Scientist: The target is a contact-dependent growth inhibition system immunity protein from an unclassified Jatrophihabitans.

Its sequence is: MKDFKALENLLAGYLHEDWRDEYESAWSAIRDFALSEPTHAPALGAEVHDLLERFSDEDDAVVAQFLTSDLGLGYAAEADGWGSYREWLLAVADQVDELLRGQPPEPPDRPRSGSAQV

The starting minibinder is: SEKALKRIKRLYTNIFFKEIGDKELAEELVELLMKAPDADTAFKMYKEFRRERLPPSIPEPPDEEIIEVLEDMMAQLKRARQ

Every structure and binding outcome we discuss is computed rather than measured.

In the first round, does the replacement K18T make the binder less effective at binding the target?

Colleague: No, it is predicted to be about equally effective. On binder helix 1, K18 forms a salt bridge with target E8 and a hydrogen bond to the backbone of target D70. The shorter threonine only grazes D70. A new salt bridge between binder K23 and target E17 may compensate. The starting design remains the parent, the design each round builds on.

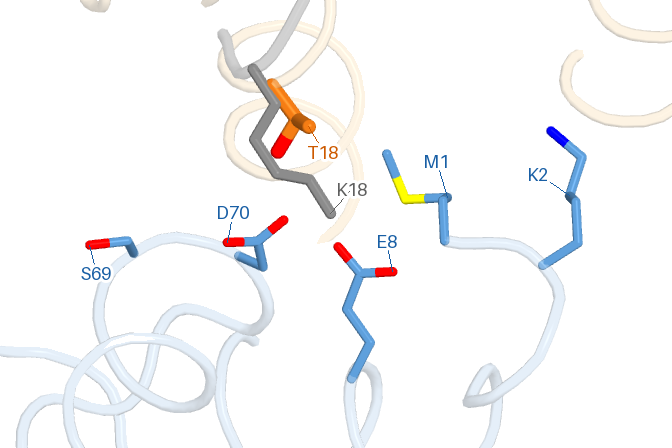
K18T near target E8, S69 and D70, with the old side chain in gray, the new one in orange and target residues in blue. In every panel, a dashed line is a polar contact in that particular model; the text goes by what most predictions agree on, which may be fewer bonds.

Scientist: True or false: a variant with E65F and D72W binds about as well as the parent?

Colleague: True, according to the predictions. Both positions lie on binder helix 4. E65 has no lasting contact, whereas F65 rests against target K2. W72 lies against target K5, replacing the salt bridge D72 makes with it. Together, these aromatic contacts seem to offer no net advantage, and the parent stays.

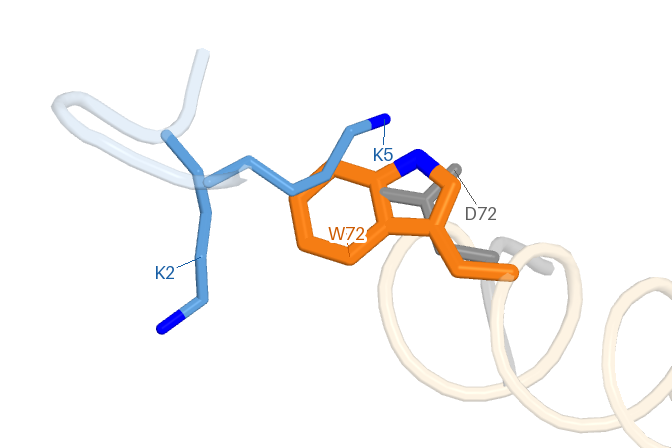
D72W beside target K2 and K5.

Scientist: Do R7E and N14P together make this a better binder?

Colleague: No, a worse one, as modelled. On helix 1 of the parent, R7 hydrogen-bonds to target Y14 and Y23 and pairs with target D32, while N14 hydrogen-bonds to target E8 and the D70 backbone. The variant cannot be placed reliably on the target. Glutamate might repel D32, and proline might disrupt the helix at position 14, but their effects cannot be separated. Neither is kept.

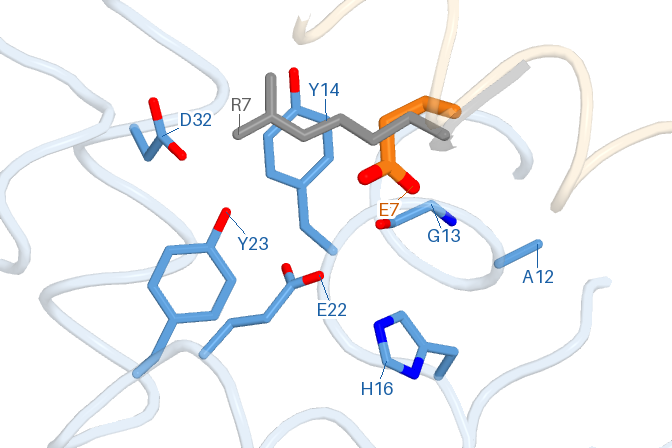
R7E with target Y14, Y23 and D32 among the surrounding residues.

Scientist: Good or bad for binding: L11N with Q76I?

Colleague: Bad, the predictions say. Binder L11 sits against target E8 and N9, and binder Q76 hydrogen-bonds to that same N9. The variant's position on the target is uncertain. Making the leucine polar could spoil its fit, and isoleucine has no side-chain group for hydrogen bonding, so either could be responsible. The parent stands.

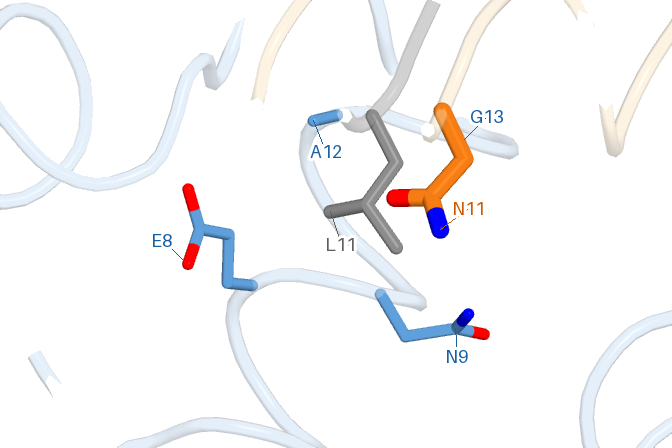
L11N near target E8, N9, A12 and G13.

Scientist: Does a variant with R7L and Q76L hold the target more tightly?

Colleague: Seemingly not; its predicted grip loosens. Leucine can reproduce neither the polar contacts of binder R7 with target Y14, Y23 and D32 nor the hydrogen bond from binder Q76 to target N9. No trustworthy bound arrangement emerges, and the blame cannot be divided. Both are dropped.

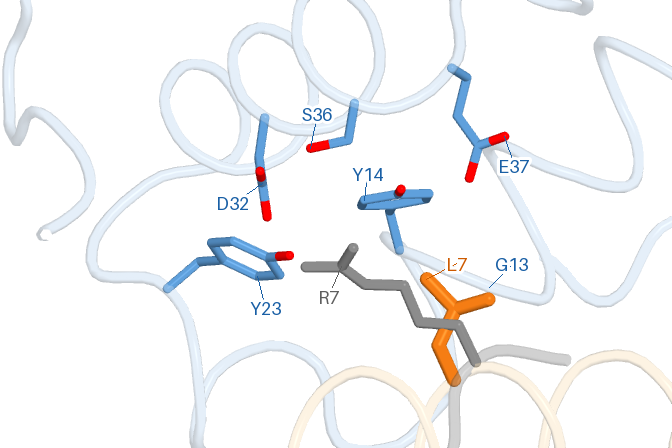
R7L with target G13, Y14, Y23 and D32.

Scientist: Take R7N alone. Is binding increased, decreased or unchanged?

Colleague: Decreased, in the prediction, so R7 stays. The variant has no dependable placement. Asparagine probably gives up the arginine's contacts around target Y14 and D32 without supplying a useful fit of its own.

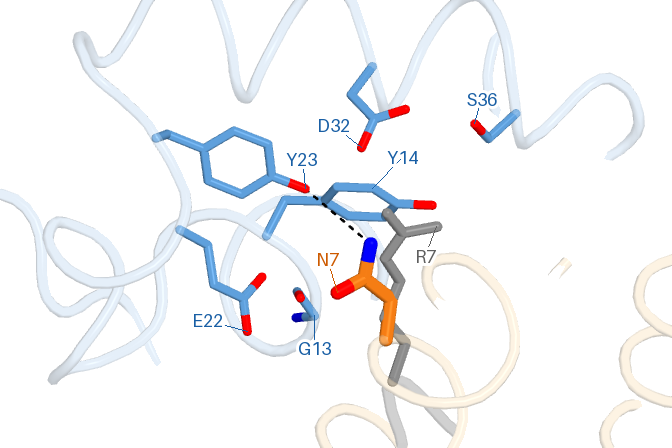
R7N near target Y14, E22, Y23 and D32.

Scientist: Do E65Y and D72G render the binder less effective?

Colleague: No, it is computed to be about as effective. Binder position 65 goes from having no regular partner to resting on target M1, while glycine at 72 gives up the salt bridge to target K5. That bridge seems dispensable, although the tyrosine could be offsetting its loss. The parent is unchanged.

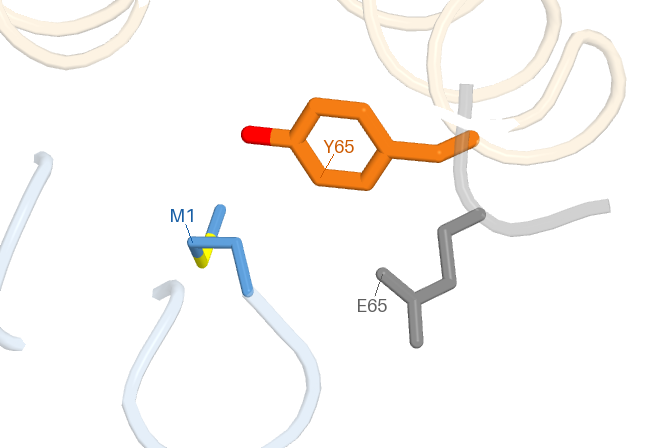
E65Y beside target M1.

Scientist: Here is a claim: the E65P variant and the parent bind about equally. True or false?

Colleague: True, as modelled. Neither glutamate nor proline at this helix 4 position keeps in contact with the target, which probably explains the indifference. The replacement is not carried forward.

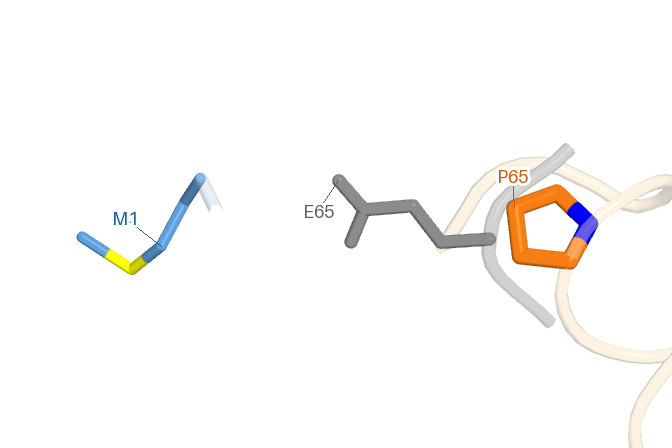
E65P shown with target M1.

Scientist: Does combining R10S and K23R give a better binder?

Colleague: Yes, it is predicted to. On helix 1, R10 leans on target H16 and forms a salt bridge with target E22. Serine keeps the H16 contact and hydrogen-bonds to the backbone of target A12. Meanwhile, binder K6 pairs with E22, and binder K3 settles against target E22 and Y23. A smaller side chain may let the helix sit more snugly. Position 23, on helix 2, has no persistent contact before or after, but this round cannot assign the credit to either replacement. Both enter the new parent.

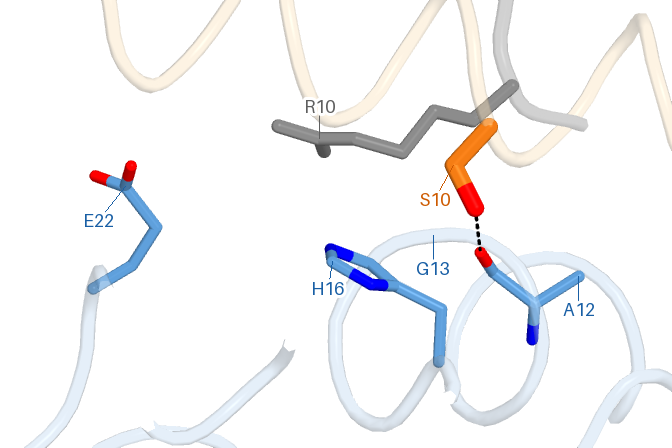
R10S with target A12, G13, H16 and E22.

Scientist: Is N14R good or bad for binding?

Colleague: Bad, and by a large predicted margin. Binder N14 fits against target A12 while hydrogen-bonding to target E8 and the D70 backbone. With arginine, no convincing complex appears. The nearby acids might seem to invite a positive charge, but this long side chain may not fit the space. N14 is retained.

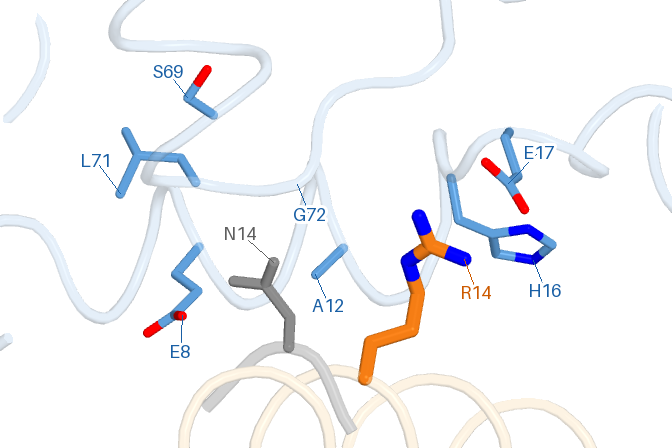
N14R near target E8, A12, L71 and G72.

Scientist: Does the E65K variant hold on more tightly?

Colleague: Seemingly not; its modelled grip stays similar. Lysine, like the glutamate before it, finds no stable partner on the target. Binder E68 forms a salt bridge with target K5 that the current parent lacks, but with no evident benefit. The parent stays.

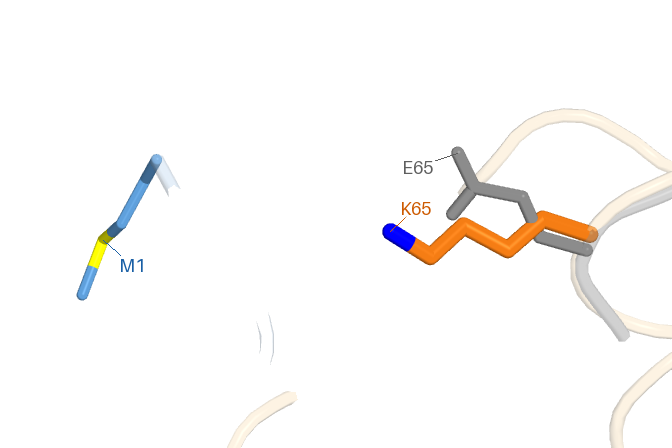
E65K shown with target M1.

Scientist: How would you classify binding after S10I: increased, decreased or unchanged?

Colleague: Decreased, by the computation. Isoleucine still touches target H16 but loses serine's hydrogen bond to the target A12 backbone. Binder K3 also leaves target E22 and Y23, and binder N14 loses its bond to the target D70 backbone, although binder E68 pairs with target K5. The branched side chain may nudge helix 1 out of place. S10 is kept.

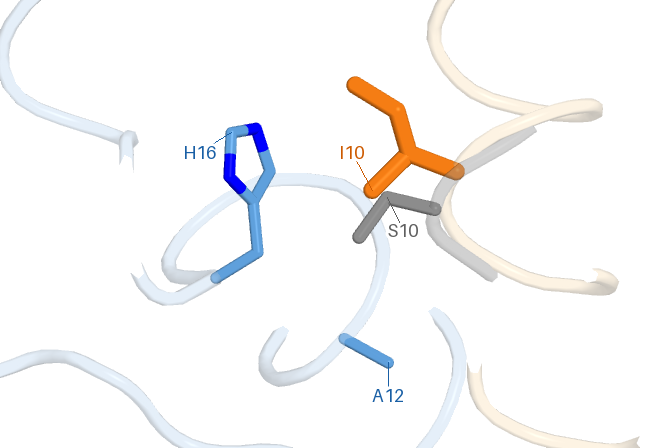
S10I beside target A12 and H16.

Scientist: Does N14H make the binder less effective?

Colleague: No, more effective, the predictions indicate. Histidine preserves asparagine's contact with target A12 and its hydrogen bond to the target D70 backbone. It rests against target E8 instead of hydrogen-bonding to it, reaches target L71 and G72, and bonds to the G72 backbone. A compact polar ring seems to fill this site more fully while still satisfying the backbone groups. This becomes the parent.

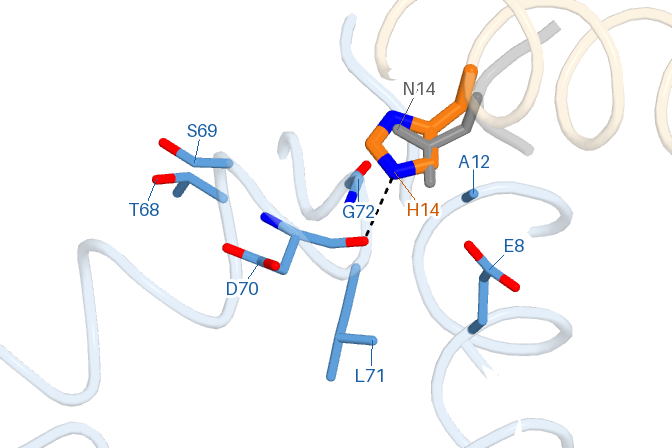
N14H with target E8, A12, D70, L71 and G72.

Scientist: True or false: the S10D variant binds about as well as this parent?

Colleague: False; it is predicted to bind far worse. Binder S10 sits against target H16 and bonds to the target A12 backbone, whereas the aspartate variant cannot be positioned with confidence. A carboxylate cannot donate a hydrogen bond as a hydroxyl does, and burying its charge against an acidic target is probably costly. Serine stays.

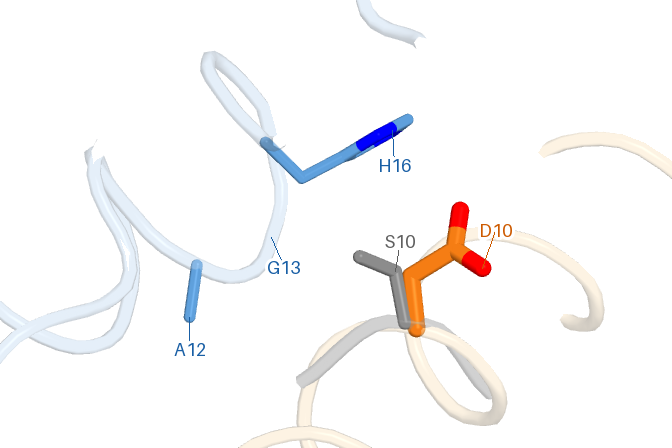
S10D near target A12, G13 and H16.

Scientist: Does D72Q make it a better binder?

Colleague: No, predicted binding is much the same. The salt bridge from binder D72 to target K5 gives way to a glancing contact. This fits the earlier tryptophan and glycine variants and suggests that the bridge contributes little. The parent keeps D72.

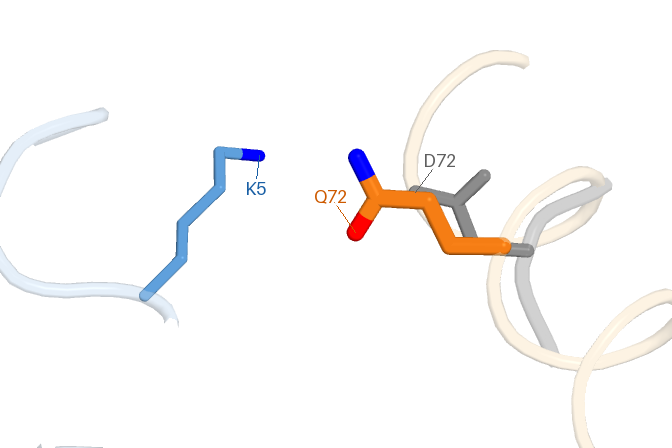
D72Q beside target K5.

Scientist: Good or bad for binding: R7P?

Colleague: Good, as predicted. Proline keeps arginine's close contact with target G13 and Y14 but gives up the hydrogen bond to Y14 and the salt bridge to target D32. Elsewhere, binder K6 now lies against target E22, binder S10 meets target G13, and binder R23 pairs with target E17, while binder K3 leaves target Y23. The compact, rigid ring may seat this part of helix 1 in a way asparagine cannot. However, the other replacements at position 7 come from a different parent, so context may matter too. R7P is carried forward.

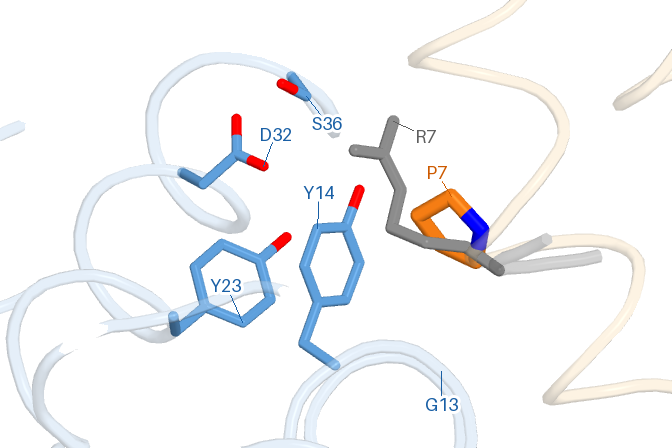
R7P with target G13, Y14, Y23 and D32.

Scientist: Which design is best overall?

Colleague: The one carrying R7P, R10S, N14H and K23R, which is predicted to bind far better than the starting design.

Its sequence is: SEKALKPIKSLYTHIFFKEIGDRELAEELVELLMKAPDADTAFKMYKEFRRERLPPSIPEPPDEEIIEVLEDMMAQLKRARQ

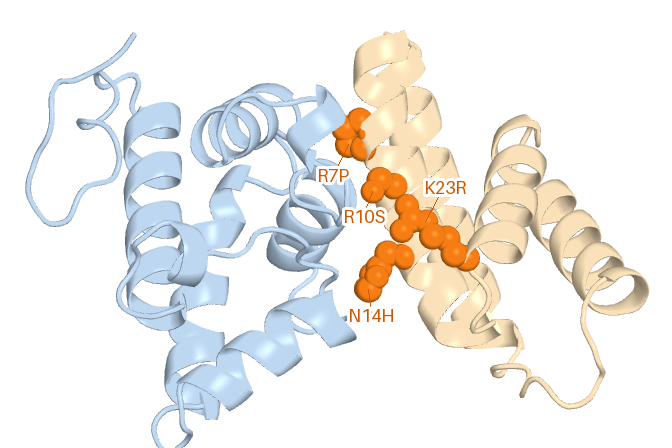
The final complex, with the target in pale blue, the binder in pale orange and the side chains that differ from the start as orange spheres.

Scientist: So what does this target want from a binder?

Colleague: The predictions favor a closely fitting helix 1 with compact side chains at binder positions 7, 10 and 14. Proline at 7 lies against target G13 and Y14. Serine at 10, small and uncharged, bonds to the target A12 backbone. Histidine at 14 fits against target A12, L71 and G72 and bonds to the D70 and G72 backbones.

Around them, binder L11 and I15 cover target E8, and binder L11 and Q76 meet target N9, though their individual contributions are not isolated. Basic binder residues meet the target's acids: K6 with E22, K18 with E8, and R23 with E17 and D18. Not every salt bridge seems necessary, since binder positions 18 and 72 tolerate losing theirs, and position 65 makes little difference in any variant tried.

The predictions argue against aspartate or isoleucine at binder position 10, arginine at 14 and, at least in the starting design, asparagine at 7. They also suggest caution about making 11 polar or 76 hydrophobic, though that evidence comes from paired replacements. At the center of this interface, they favor fit and hydrogen bonds to the target's backbone over long charged side chains.